Substitutions in an antibody Fv directed against Cas2

The target was the CRISPR-associated endoribonuclease Cas2 from Chlorobaculum tepidum: MLVLVTYDVNTETPAGRRRLRRIAKTCQNYGQRVQFSVFECNVDPAQWVKLRSKLLNEMDPKLDSLRFYFLGSNWQGRVEHEGAKEPRDLEGTLIL

The starting Fv, numbered sequentially along each chain, was: VH: QVQLQQSGPRLVRPSQTLSLTCAISGDSVNTNLISWSWIRQSPSRGLEWLGRTIYFDEWSNDYAVSVKSRITVNPDTSRNQFTLQLNSVTPEDTALYYCARSNEGWRGPEFGYWGQGTLVTVSS VL: QSALTQPASVSGSPGQSITISCTGTSSDIGNNKLLTWYQQHPDKAPKVLLYYISKRASGVSSRFSGSKSGNTASLTISGLQAEDQADYHCSSQDSNGKTVFGGGTKLTVL

All structures and binding changes were computational predictions, not measurements.

The first round, VH Leu33→Ile, left the predicted stability of the complex about unchanged, and leucine was retained. Isoleucine kept the packing against target Phe70 but exchanged target Trp48 for Met1, apparently an even trade between hydrophobic neighbours.

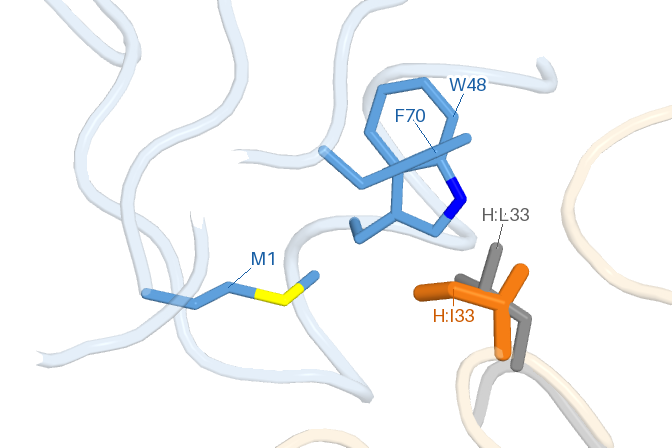
VH Leu33→Ile, with the old side chain in gray, the new one in orange and target Met1, Trp48 and Phe70 in blue. Each close-up shows one of several predicted models, with close polar atoms joined by dashes; the text goes by what most predictions agree on, which may be fewer bonds.

With VH Ser60→Ala/VH Glu104→Tyr/VL Asn32→Gln in place, the binder was predicted to outperform the start and became the running best. Ala60 gave up a hydrogen bond to the target Ala46 backbone and packed against target Asp44, Pro45 and Ala46. Tyr104 kept a backbone hydrogen bond to target Trp48 and replaced another, to target Arg52, with packing. The longer Gln32 hydrogen-bonded to target Asn57, which asparagine had only grazed. No single substitution could be credited.

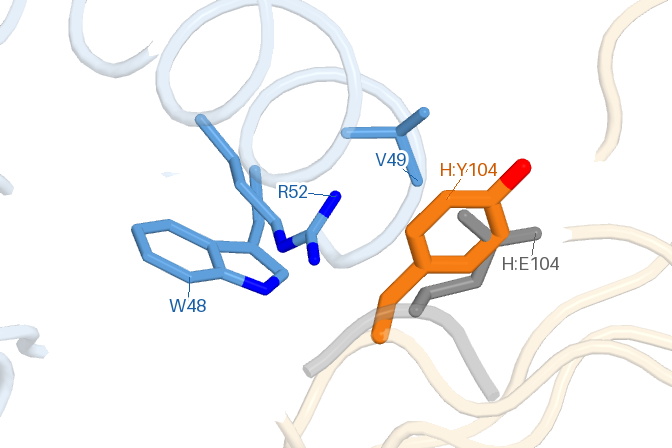
VH Glu104→Tyr with target Trp48, Val49 and Arg52.

Relative to the running best, VH Asp57→Asn/VH Tyr104→Phe/VL Gln93→Leu did not appreciably alter the modelled association and was set aside. Phe104 reproduced the tyrosine contacts, suggesting that the hydroxyl was dispensable. VH Asn57 kept one of two hydrogen bonds to target Ser73, while Leu93 remained peripheral.

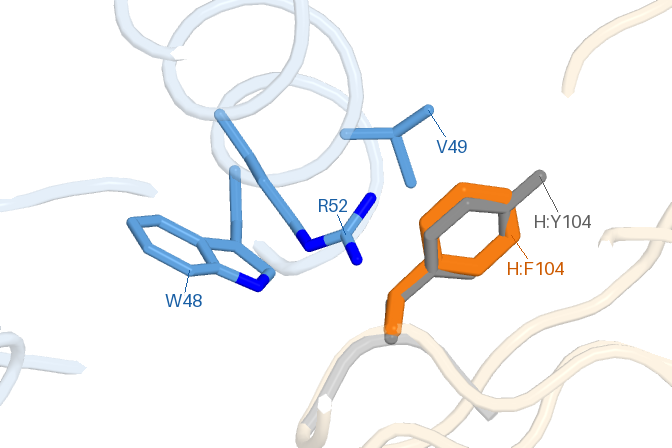
VH Tyr104→Phe beside target Trp48, Val49 and Arg52.

For VH Asp57→Gln, predicted binding deteriorated, and aspartate stayed. Glutamine preserved both hydrogen bonds to target Ser73 and added contact with Gly72, but VH Leu33 lost its packing on target Trp48. The longer, neutral side chain may have fitted only at its neighbours' expense.

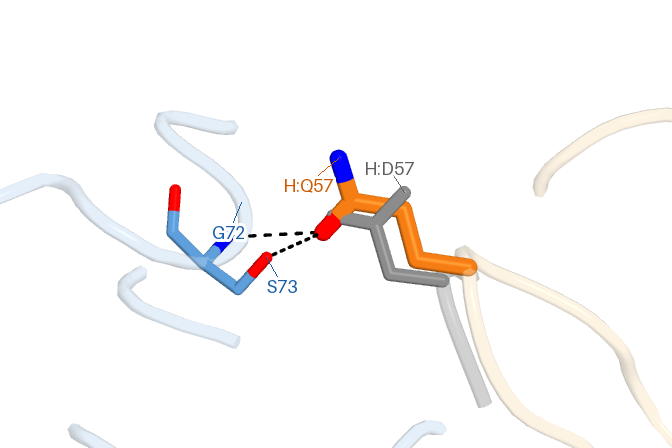
VH Asp57→Gln with target Gly72 and Ser73.

The VL Lys98→Tyr variant was expected to bind more strongly and was carried forward. Neither side chain touched the target consistently in this comparison, so the benefit may have been indirect. Elsewhere, VH Arg52 gained packing on target Val49, as did VL Leu34 on target Asn57, and VL Tyr52 hydrogen-bonded to the target Leu56 backbone.

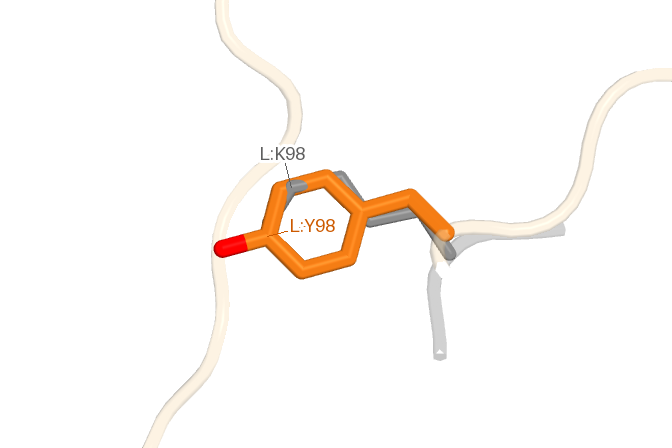
VL Lys98→Tyr, with no target residue near enough to be drawn.

The computed affinity of the VH Phe56→Met/VH Asp57→Asn/VH Arg107→His variant sank below that of the running best, and it was dropped. Phenylalanine had lain against target Met1, Phe70 and Gly72, whereas methionine met Met1, Pro45 and Trp48. VH Asn57 lost both hydrogen bonds to target Ser73, and His107 gained packing on target Leu56. Withdrawal from the Phe70–Ser73 stretch of the target was a plausible cause, although the three effects were not separated.

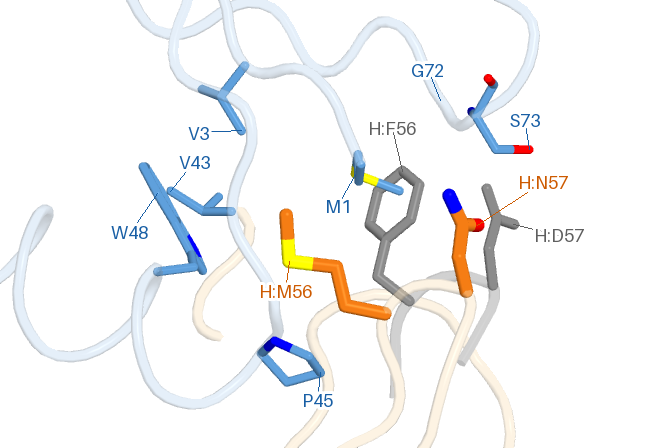
VH Phe56→Met/VH Asp57→Asn among target residues including Met1, Pro45, Trp48, Gly72 and Ser73.

The next substitution, VL Lys55→Arg, stabilized the modelled complex and entered the running best. Lysine had made no lasting contact, and arginine only brushed target Pro61, so the contacts did not explain the gain.

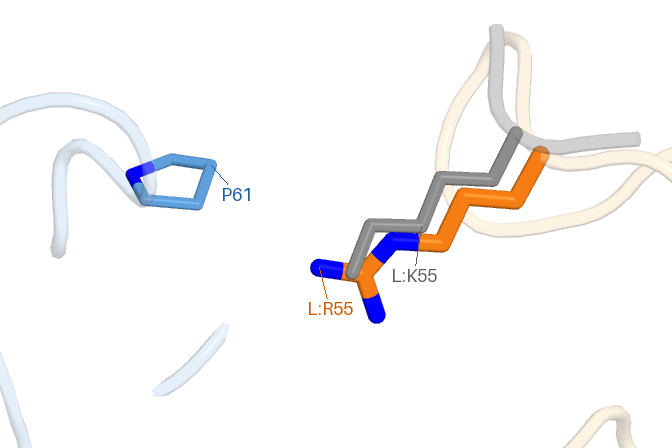
VL Lys55→Arg near target Pro61.

With VH Phe56→Thr in place, the binder was predicted to underperform the running best, and phenylalanine was kept. Threonine touched target Met1 and Pro45 but no longer Phe70 or Gly72, and packing elsewhere on target Ala46, Val49 and Lys50 was lost. A small polar side chain probably could not cover the surface occupied by the aromatic ring.

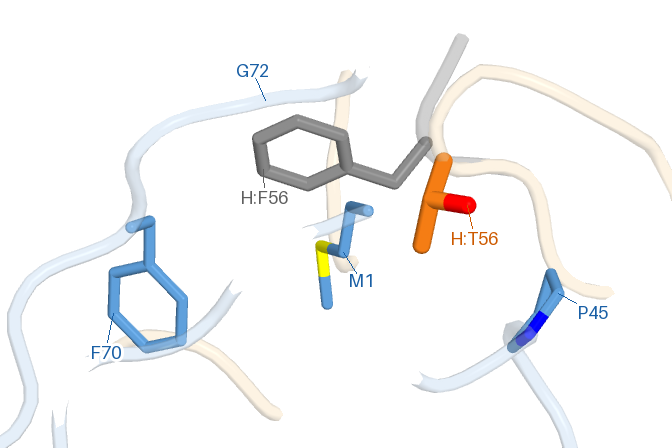
VH Phe56→Thr with target Met1, Pro45, Phe70 and Gly72.

Relative to the running best, VL Lys33→Asn made little difference to the predicted association and was not adopted. Asparagine maintained the hydrogen bonds to the backbone of target Asn57 and Met59, added one to Leu56 and lost the packing on Pro61. Hydrogen bonding thus appeared to matter more here than positive charge.

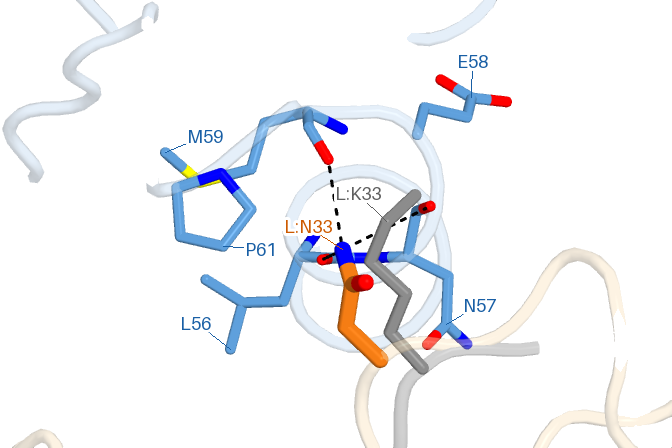
VL Lys33→Asn alongside target Leu56, Asn57, Glu58, Met59 and Pro61.

For VL Tyr98→Trp, computed binding persisted essentially unchanged, and tyrosine remained. In the current running best, Tyr98 rested against target Lys50, whereas tryptophan found no stable partner. New contacts from VL Gln93 and Asp94 to target Ser53 may have offset this and other lost packing.

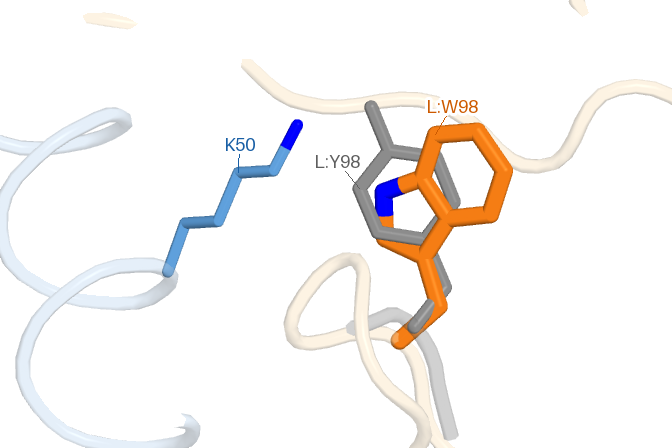
VL Tyr98→Trp near target Lys50.

The VH Arg107→Gln variant was expected to bind about as strongly as the running best and was not pursued. Both side chains merely skirted target Arg52, consistent with a position whose charge contributed little.

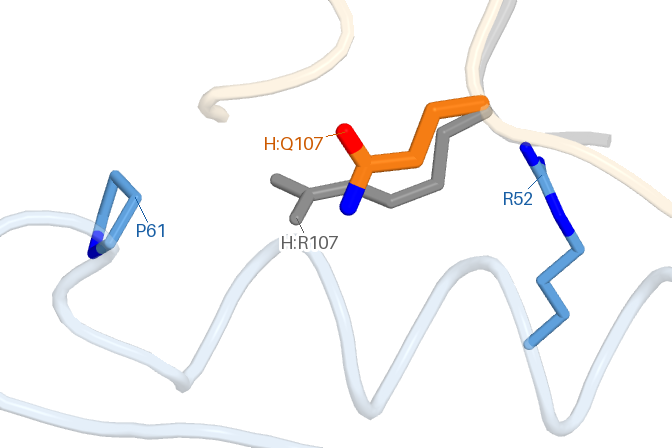
VH Arg107→Gln with target Arg52 and Pro61.

When VH Asp57→Gln was tried on the updated running best, predicted affinity fell far below it, and aspartate was again retained. Glutamine packed on target Gly72 and hydrogen-bonded only to the backbone of Ser73. VH Phe56 lost its own contact with Gly72, and VH Tyr104 its backbone hydrogen bond to target Trp48. Because asparagine had been tolerated in one combination, extra length seemed a likelier cause than lost charge.

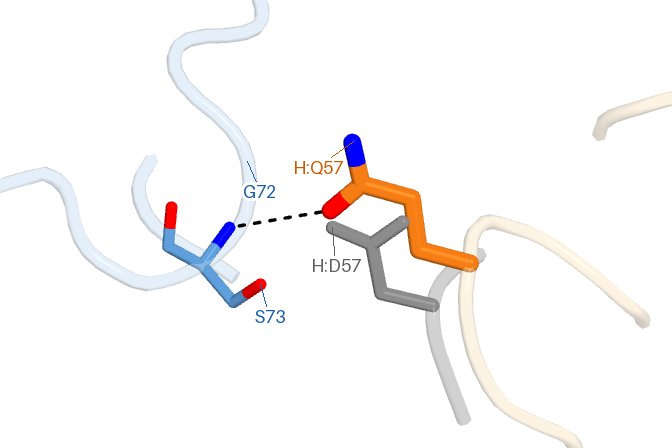
VH Asp57→Gln beside target Gly72 and Ser73.

The round combining VH Thr31→Ser/VH Tyr104→Gln/VL Tyr98→Asn left the modelled complex about as stable as before, and the running best stood. Neither residue at VH position 31 engaged the target steadily. Gln104 kept the contacts with target Trp48 and Val49 and exchanged packing on target Arg52 for a backbone hydrogen bond. Asn98 lost contact with target Lys50, but VL Asn96 hydrogen-bonded to that lysine, so polar contacts may have compensated for the missing rings.

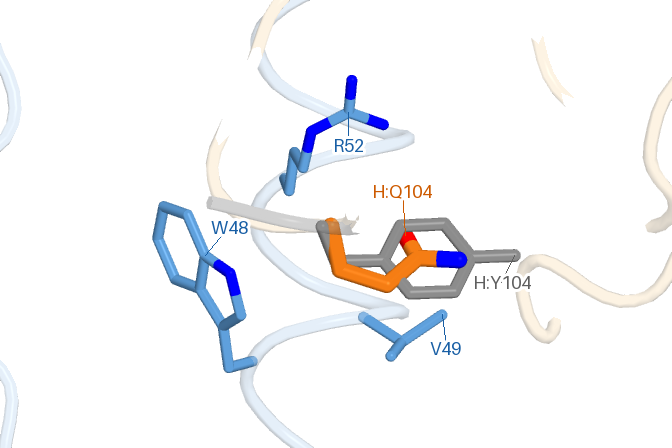
VH Tyr104→Gln with target Trp48, Val49 and Arg52.

With VL Gln32→Tyr in place, the binder underperformed the running best in the prediction, and glutamine was kept. Tyrosine scarcely touched target Asn57, which hydrogen-bonded to VL Asn31 instead. VL Lys33 also lost its packing on target Pro61, and VL Tyr52 its contacts with target Leu56, suggesting that the bulky ring disturbed the surrounding fit.

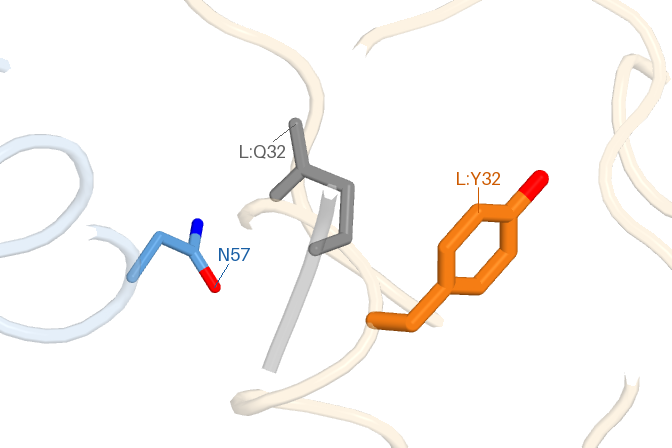
VL Gln32→Tyr near target Asn57.

The best design overall, predicted to bind far better than the start, carried VH Ser60→Ala/VH Glu104→Tyr/VL Asn32→Gln/VL Lys55→Arg/VL Lys98→Tyr: VH: QVQLQQSGPRLVRPSQTLSLTCAISGDSVNTNLISWSWIRQSPSRGLEWLGRTIYFDEWANDYAVSVKSRITVNPDTSRNQFTLQLNSVTPEDTALYYCARSNYGWRGPEFGYWGQGTLVTVSS VL: QSALTQPASVSGSPGQSITISCTGTSSDIGNQKLLTWYQQHPDKAPKVLLYYISRRASGVSSRFSGSKSGNTASLTISGLQAEDQADYHCSSQDSNGYTVFGGGTKLTVL

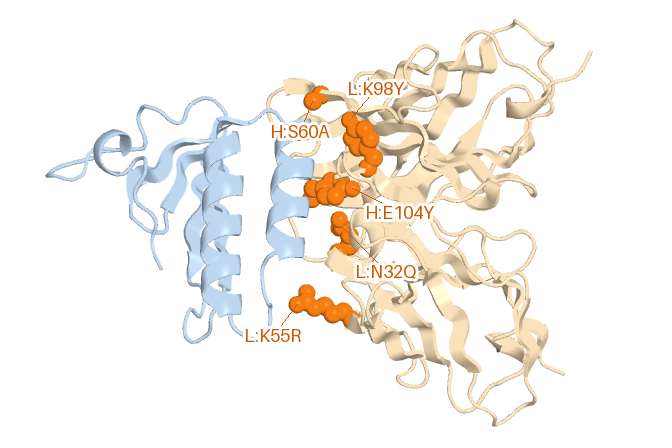
The whole final complex, with the target in pale blue, the binder in pale orange and side chains differing from the start as orange spheres.

Taken together, the predictions favored hydrophobic cover for target Met1, Trp48 and Phe70, supplied by an aliphatic residue at VH position 33 and phenylalanine at VH 56, with a short hydrogen-bonding aspartate at VH 57 facing target Ser73. Along the target helix they favored, as a set, a small alanine at VH 60 against Pro45 and Ala46, tyrosine at VH 104 over Val49 and Arg52, and glutamine at VL 32 reaching Asn57. Phenylalanine and glutamine were also tolerated at VH 104 in combinations that preserved its backbone hydrogen bond to target Trp48.

The target backbone from Leu56 to Met59 was best served by hydrogen-bond donors, namely VL Tyr52 and either lysine or asparagine at VL 33. Arginine at VL 55 and tyrosine at VL 98 were each preferred to lysine for less evident reasons, and tryptophan did about as well at the latter. The changes to avoid, according to the predictions, were loss of the ring at VH 56, lengthening to glutamine at VH 57 and a bulky tyrosine at VL 32.